# A minibinder against 4a-hydroxytetrahydrobiopterin dehydratase, side chain by side chain

The target is 4a-hydroxytetrahydrobiopterin dehydratase from Pseudomonadota. The site spans an acidic stretch of helix, the loop that follows it and the neighboring strands.

Target sequence: MSTLSTPHPARPLADWLHVHCQHLGEGHAWSVDEIEAQLDEFEYWSVEFDAKGERALTLWRQYAFANFEGVKLAVHAITHLADDEDHHPEVTFSYNRVKVRWNTHSASGITDNDWACAAKLDDALKHIG

Starting minibinder, 63 residues: GPVLVVNRRDLQDLADRFPDVELDVEGDGGGLWAVSAADPEKMRAVARALRRFQREVRRAAAQ

The two are predicted to dock like this:
Amino acid sequence: MSTLSTPHPARPLADWLHVHCQHLGEGHAWSVDEIEAQLDEFEYWSVEFDAKGERALTLWRQYAFANFEGVKLAVHAITHLADDEDHHPEVTFSYNRVKVRWNTHSASGITDNDWACAAKLDDALKHIG
Amino acid sequence: GPVLVVNRRDLQDLADRFPDVELDVEGDGGGLWAVSAADPEKMRAVARALRRFQREVRRAAAQ
């Protein structure tokens, strides 16, 4: 039985800041083991898996703010990032919280695009309190 | 600051592992809780422990 090297090695969050999203189709989705390793570099992010634990569905995080002013700034930053990268998340927000969910539909899973956008969003929001 | 959103199982595990950390816990009424700690170092420890616990649960369910 052979062991294949993973095509997606885990990288520090900062390494993703220079990665630009591109169209990624079938075959580019990260494996569960690759995702678990990469999550160690993404402290407050989680991944939703399907019921069998075999497929990653979304990469998500919730941000908390003191009030709605922080929420408004965060939503603006999210939409700006989505426009810049041509990669769009699902966003839910309330008075003092924003939940962001990333997924690459064309690859039916989590790809480099999702990690890059998650990292860029963490970077963009680090000064909003 | 950062928050973690957890279900009852995860919340109980965190409470058991961190009895000496003052965790701020706010329920949403739908079976989930937002959890945070004021000390950033303690918050990072909680986040890492939660990820490890969730990984263990997922892997046990796959057996």
């Amino acid at each position: 039985m052979s062991t294949l090297s993973t095509p997606h090695p885990a990288r520090p969050l900062a390494d993703w800041l220079h990665v630009h999203c591109q169209h990624l189709g079938e075959g580019h989705a990260w494996s569960v083991d690759e995702i678990e390793a990469q999550l160690d570099e993404f402290e407050y992010w989680s991944v939703e898996f399907d019921a069998k634990g075999e497929r990653a569905l979304t990469l998500w995080r919730q941000y908390a703010f003191a009030n709605f002013e922080g929420v408004k700034l965060a939503v603006h930053a999210i939409t700006h990032l989505a426009d810049d990268e041509d990669h769009h998340p699902e966003v839910t927000f309330s008075y003092n919280r924003v939940k962001v969910r990333w997924n690459t539909h064309s690859a039916s899973g989590i790809t480099d695009n999702d990690w890059a956008c998650a990292a860029k969003l963490d970077d963009a929001l680090k000064h909003i309190g | 600051g950062p928050v973690l959103v957890v279900n009852r199982r995860d919340l109980q595990d965190l409470a058991d592992r961190f009895p000496d950390v003052e965790l701020d816990v706010e329920g949403d009424g739908g079976g989930l809780w937002a959890v945070s700690a004021a000390d950033p170092e303690k918050m990072r420890a909680v986040a890492r422990a939660l990820r490890r616990f969730q990984r263990e649960v997922r892997r046990a369910a796959a057996q």

At the start, the binder's second helix faces target E36 and D40 on the helix and E43 and Y44 in the loop. The binder's N-terminal segment rests against target Y44, W60, Q62 and A64.

Every structure and outcome here comes from computation, with nothing measured in an assay. Each step makes replacements in the parent, the best design so far, and is compared with it. Replacements always refer to the binder.

## The binder's strands and the edges of the site

Step 1. Which tag fits the L32E variant: better, worse or tie?

Result: Better, by prediction, and it becomes the parent. Position 32, on the binder's third strand, makes no stable contact with the target as either leucine or glutamate. Elsewhere, binder R58 now rests against target G53, but the contacts offer no direct explanation for the gain.

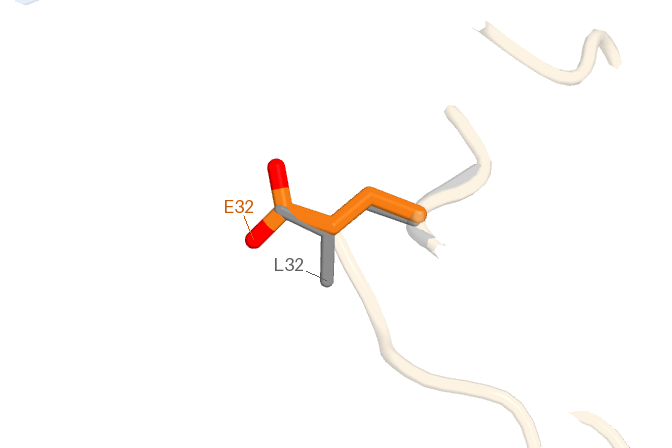
L32E, with the old side chain gray and the new one orange; target residues, blue in close-ups, are too distant to be drawn here. Here and below, any dashes link polar atoms that lie close in one sampled model; some don't hold up in repeat predictions, and the text doesn't count them.

Step 2. True or false: with V5T, the binder is predicted to bind less well than the parent?

Result: False; it is predicted to bind about as well, and the parent stays. Binder V5, on the first strand, lies against target W60 and Q62. The similarly shaped threonine still touches W60 and hydrogen bonds to Q62. Binder E32 gains a salt bridge to target K99 while binder R48 loses its bridge to target E43, so the changes may cancel.

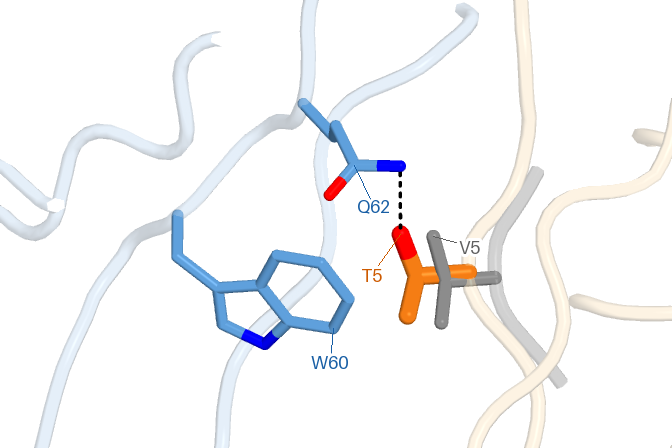
V5T beside target W60 and Q62.

Step 3. Does the R58Y variant bind the target less or more avidly than the parent?

Result: Far less avidly, the prediction says, so R58 is kept. From the second helix, this arginine forms a salt bridge with target E36 and leans on F49 and G53. The tyrosine variant cannot be placed reliably on the target. A neutral ring probably cannot replace a long, flexible chain with a charged tip.

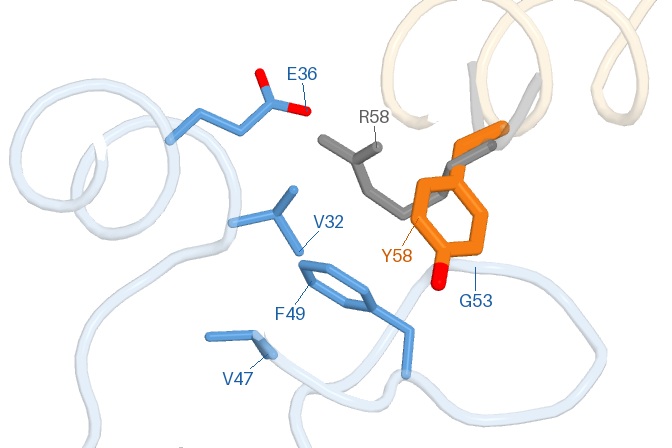
R58Y laid onto the parent's pose, with target V32, E36, V47, F49 and G53.

Step 4. Does P2L strengthen or weaken the complex?

Result: It greatly weakens the modelled complex and is dropped. P2, in the binder's N-terminal loop, sits against target Y44, and with leucine no dependable binding arrangement emerges. Proline restrains the backbone and often stacks well on aromatic rings; either property could matter here.

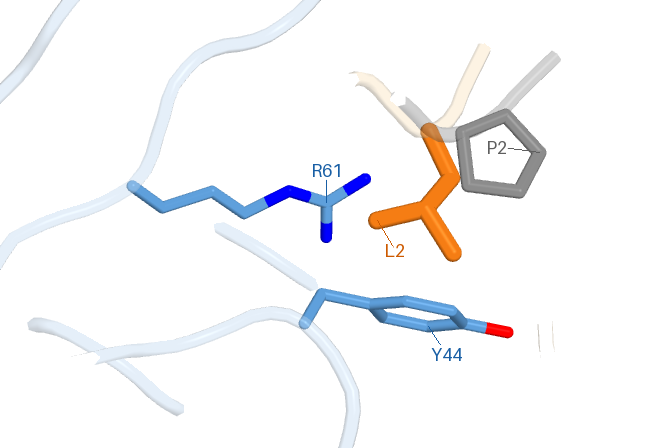
P2L with target Y44 and R61.

Step 5. Does D28N cost us anything in binding?

Result: No, it gains predicted binding and is carried forward. D28, on the binder's second strand, has no lasting partner on the target, whereas asparagine hydrogen bonds to target Q62 and R97. An amide can both donate and accept hydrogen bonds, which may suit these neighbors. The gain comes even though binder E26 loses its salt bridge to R97.

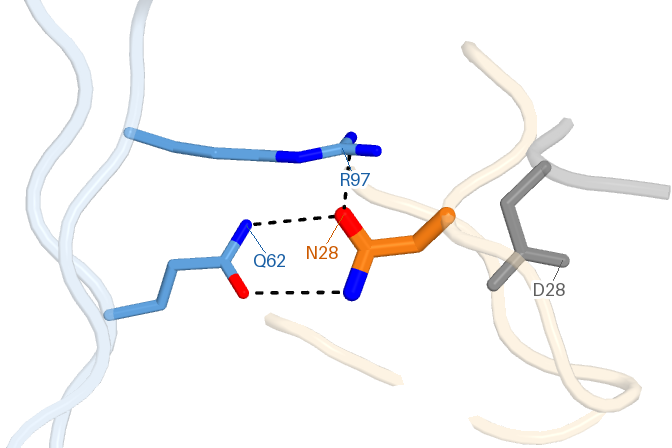
D28N with target Q62 and R97.

Step 6. Is the V6P variant better, worse or a tie?

Result: Far worse in predicted binding, so the parent stands. Binder V6 has no consistent contact with the target, yet proline here leaves the whole binder's placement uncertain. The cause is probably structural: proline lacks the backbone NH used in strand pairing and could distort the first strand, which carries V5.

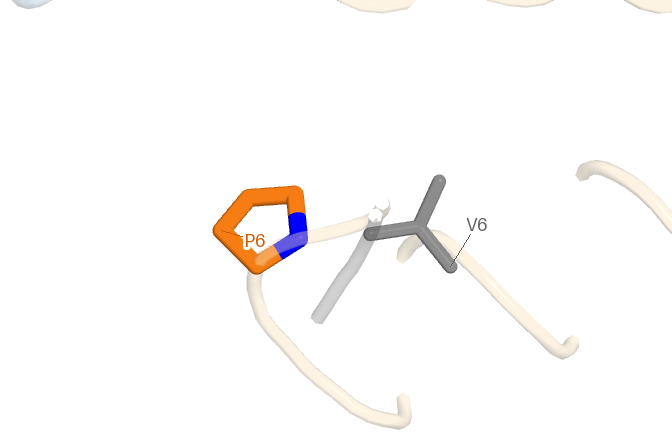
V6P laid onto the parent's pose, with no target residue near enough to draw.

Step 7. True or false: with L4V/A15Q, the binder no longer binds as well as the parent?

Result: False; it is predicted to bind better, and both replacements join the parent. On the first strand, L4 presses against target Y44, which the shorter valine only grazes. Position 15, on the binder's first helix, has no regular target contact before or after. The contacts do not explain the gain, and neither replacement can be credited alone.

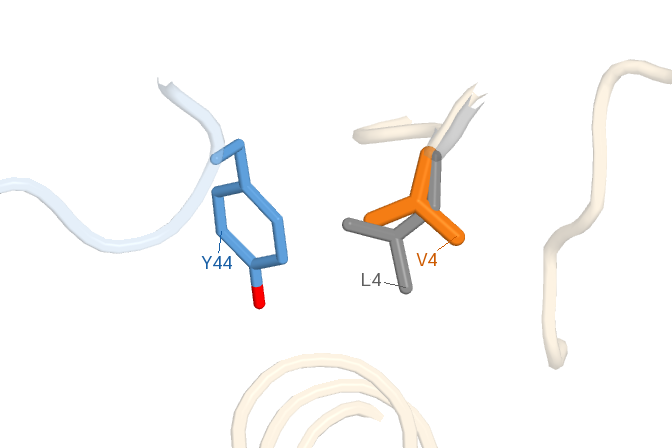
L4V beside target Y44.

## Around the target's E43–Y44 loop

Step 8. Would you expect the A47G variant to bind less or more avidly than the parent?

Result: Less avidly, as computed, so alanine stays. A47, on the second helix, tucks its methyl group against target Y44. Glycine hardly reaches that residue, and binder R51 loses its hydrogen bond to the backbone of target E43. Both the missing methyl and glycine's tendency to loosen helices may contribute.

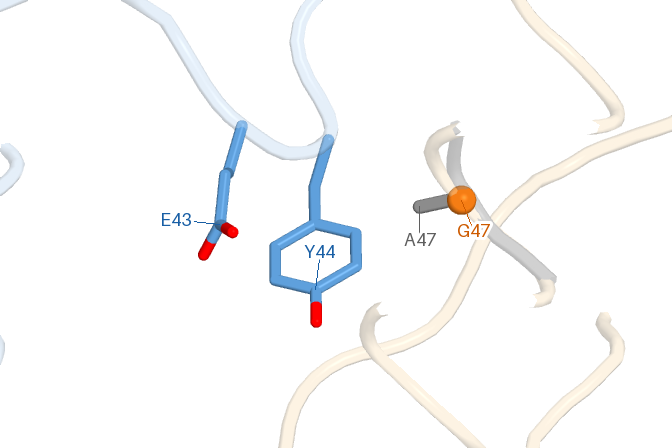
A47G with target E43 and Y44.

Step 9. Does V3I/R59Y make the complex stronger or weaker?

Result: Much weaker, in the prediction, and neither replacement is kept. In the parent, V3 in the N-terminal loop touches target A64, and R59 on the second helix forms a salt bridge with target E36. The variant has no convincing docked position. Losing the charge is a plausible cause, but the bulkier isoleucine could also be responsible.

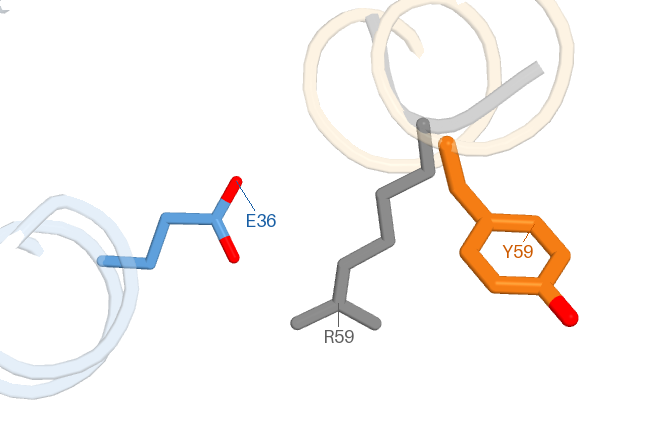
R59Y laid onto the parent's pose, with target E36.

Step 10. Is there a cost in binding with P2H?

Result: Yes, predicted binding falls, and P2 remains. Histidine keeps the contact with target Y44 and adds a hydrogen bond to target R61, while binder G1 gains a backbone hydrogen bond with target A64. Added contacts need not mean a better design. Since leucine also fares poorly, proline's shape or rigidity seems to be what this position rewards.

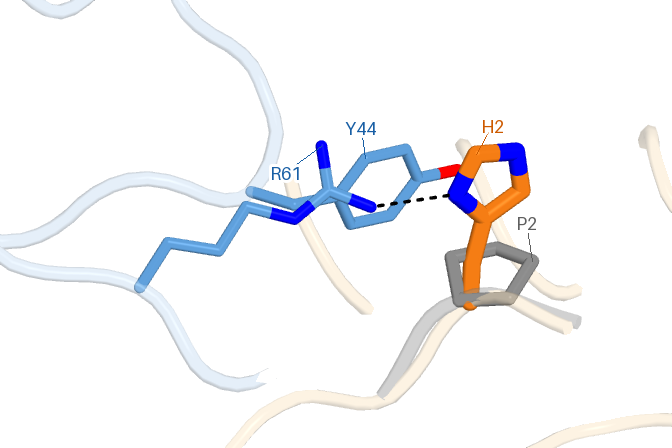
P2H with target Y44 and R61.

Step 11. How would you tag the R48K variant: better, worse or tie?

Result: A tie in predicted binding, leaving the parent unchanged. R48, on the second helix, forms a salt bridge with target E43 in the starting design but only brushes it in this parent. Lysine keeps the charge and finds no regular partner. There is apparently little contact here to lose.

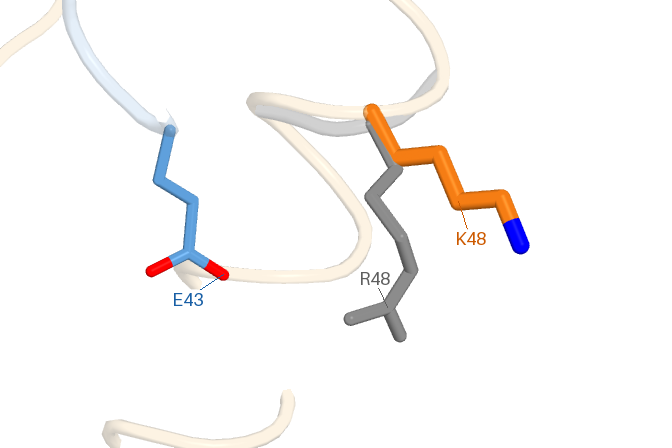
R48K beside target E43.

Step 12. True or false: R44G leaves the binder with a weaker hold on the target?

Result: True; the predicted hold is far weaker, so R44 stays. This second-helix arginine lies against target E43, and the glycine variant has no trustworthy bound position. Glycine removes the side chain and may also destabilize the helix, and this step cannot separate the two effects.

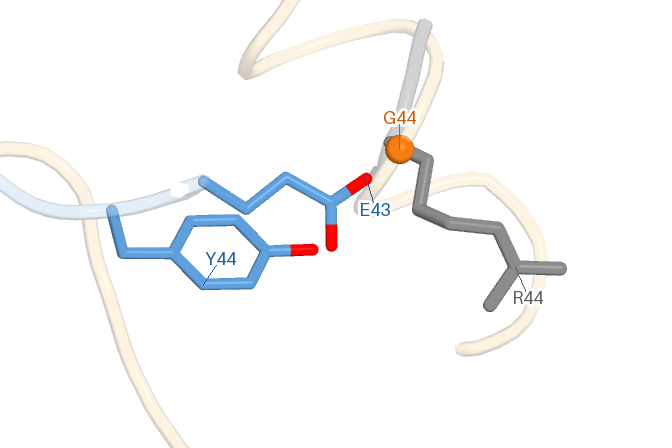
R44G laid onto the parent's pose, with target E43 and Y44.

## The target's acidic helix and the strand at K99

Step 13. Compared with the parent, does the R51Y variant bind less or more avidly?

Result: Far less avidly, by prediction, and it is set aside. R51 reaches from the second helix to hydrogen bond with the backbone of target L39, F42 and E43, while lying against L39 and E43. With tyrosine, the binder's position is unresolved. Arginine's tip can donate to several backbone carbonyls at once, which a tyrosine hydroxyl is unlikely to imitate.

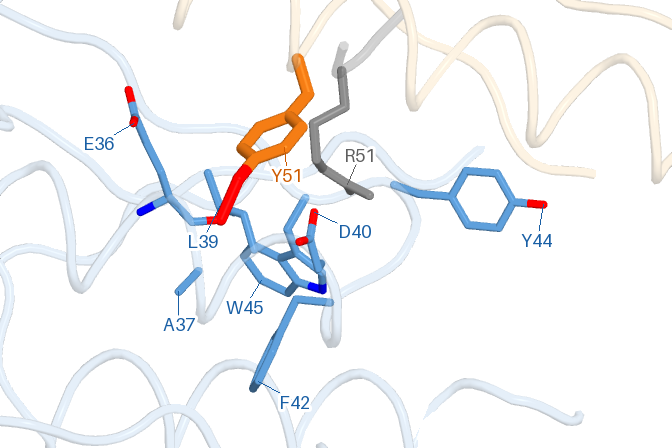
R51Y among target residues including L39, D40, F42, Y44 and W45.

Step 14. Does R51I strengthen or weaken the complex?

Result: It weakens the computed complex, so the parent is retained. Isoleucine cannot make arginine's side-chain hydrogen bonds and only skims target L39, W45 and S46. Farther along the helix, binder R55 loses its salt bridge to target E36, and binder R58 loses the hydrogen bond it makes in the parent to the backbone of target G53. R51 may help seat those neighbors.

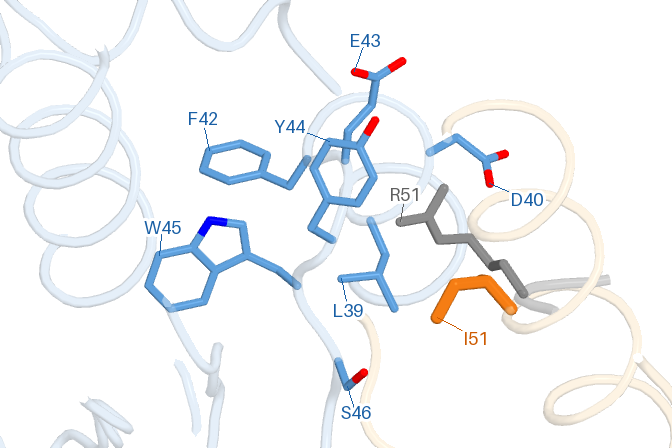
R51I among target residues including L39, F42, E43, W45 and S46.

Step 15. Does E32R cost any binding?

Result: Yes, modelled binding drops, and E32 is kept. In this parent, the third-strand glutamate just reaches target K99. Arginine makes no stable contact, and binder R58 loses its hydrogen bond to target G53. Putting a positive charge near a lysine may turn a weak attraction into repulsion.

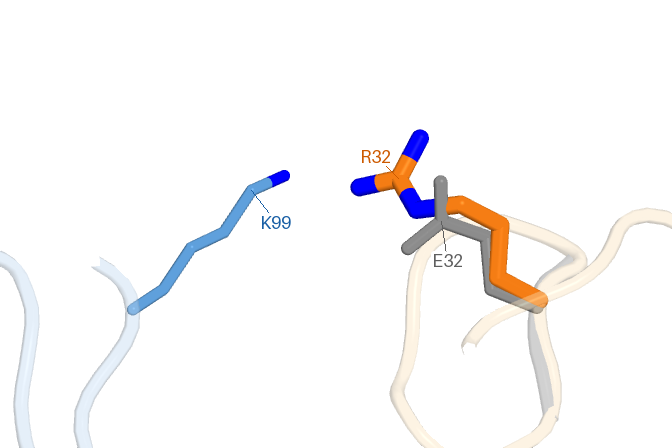
E32R near target K99.

Step 16. Better, worse or tie: where does the E32F variant land?

Result: Worse, as predicted binding goes, and the parent holds. Phenylalanine gives up the light touch on target K99 and finds no other partner. Glutamate now outranks leucine, arginine and phenylalanine here, which suggests that a negative charge near K99 helps even without a firm salt bridge.

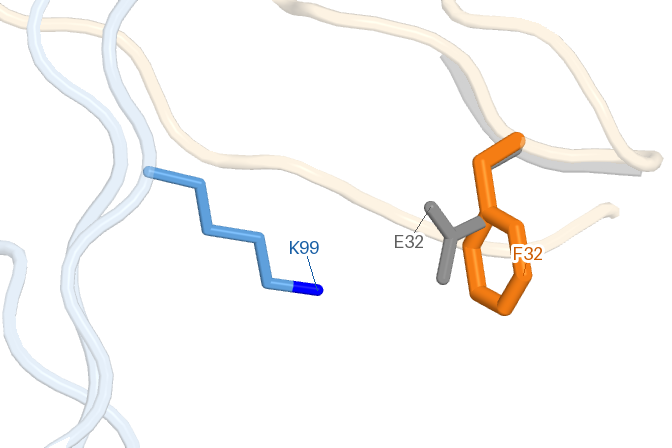
E32F near target K99.

Step 17. True or false: with R51V, the binder no longer matches the parent's binding?

Result: True; it is expected to bind far less well, and R51 stays. Valine loses the hydrogen bonds to the target backbone and scarcely meets target D40 and W45. Binder V4 settles against target Y44, but binder R58 loses its hydrogen bond to target G53. Like tyrosine and isoleucine, valine lacks arginine's charged, hydrogen-donating tip, the likely common problem.

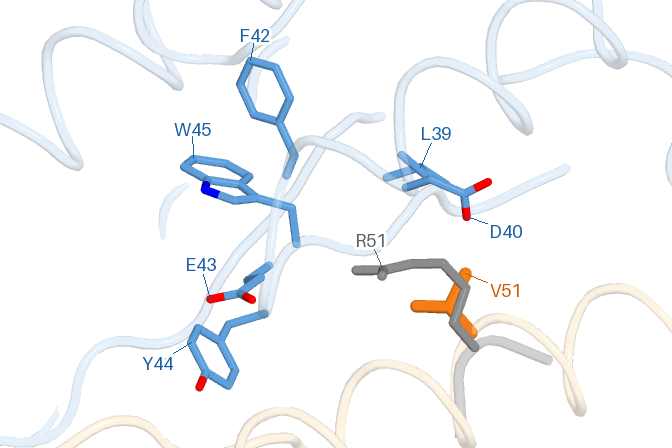
R51V among target residues including L39, D40, F42, E43 and W45.

Step 18. Does the E32R/R55H variant bind less or more avidly than the parent?

Result: Far less avidly in the prediction, so neither replacement is adopted. R55, on the second helix, forms salt bridges with target E36 and D40 and hydrogen bonds to the E36 backbone. Histidine still touches and hydrogen bonds to E36, but the bridges vanish. Binder position 32 also loses its brush with target K99, and binder R58 its hydrogen bond to target G53. E32R alone costs less, so the shorter, mostly neutral histidine probably adds harm of its own.

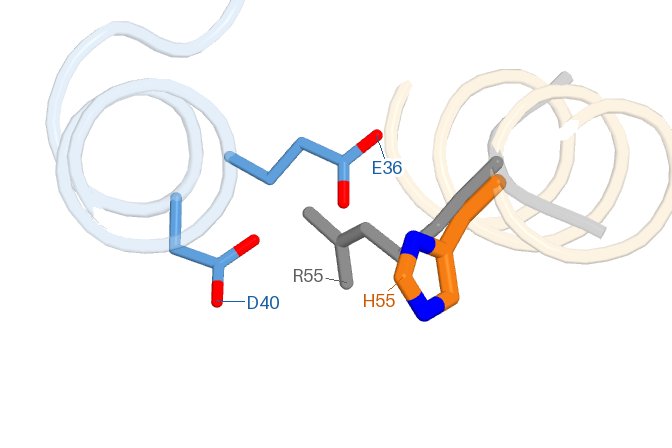
R55H with target E36 and D40.

## The whole interface

The best design is the parent made in step 7, which carries L4V/A15Q/D28N/L32E. It is predicted to bind far better than the start, and its interface is modelled with confidence.

Final sequence: GPVVVVNRRDLQDLQDRFPDVELDVEGNGGGEWAVSAADPEKMRAVARALRRFQREVRRAAAQ

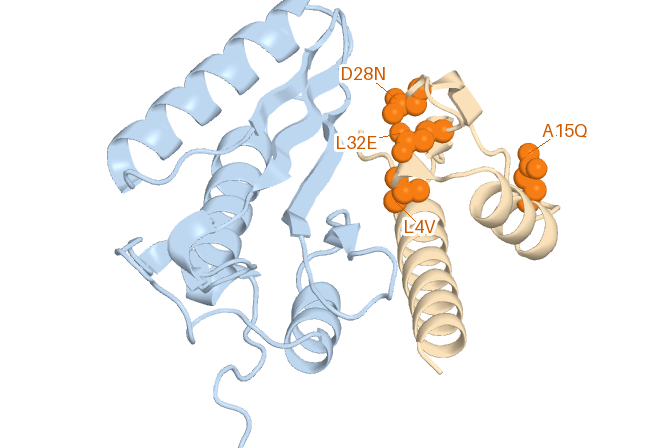
The final complex, with the target pale blue, the binder pale orange and the side chains that differ from the start as orange spheres.

The predictions favor arginines along the binder's second helix. R51 hydrogen bonds to the target backbone at L39, F42 and E43, while R55, R58 and R59 pair with target E36, and R55 also with D40. The evidence is most direct for R51 and R58, since R55 and R59 change only alongside other replacements.

Around the target's loop, they favor proline at binder position 2 and alanine at 47 against target Y44, with arginine at 44 against target E43. On the binder's strands, they favor an amide at 28 for target Q62 and R97 and an acid at 32 near target K99. Binder V4 and Q15 are supported only as a pair, and threonine at 5 or lysine at 48 makes little difference.

The predictions argue against aromatic or branched hydrophobic side chains at binder position 51, tyrosine at 58, glycine at 44 or 47, proline at 6, leucine or histidine at 2, and a positive or hydrophobic side chain at 32.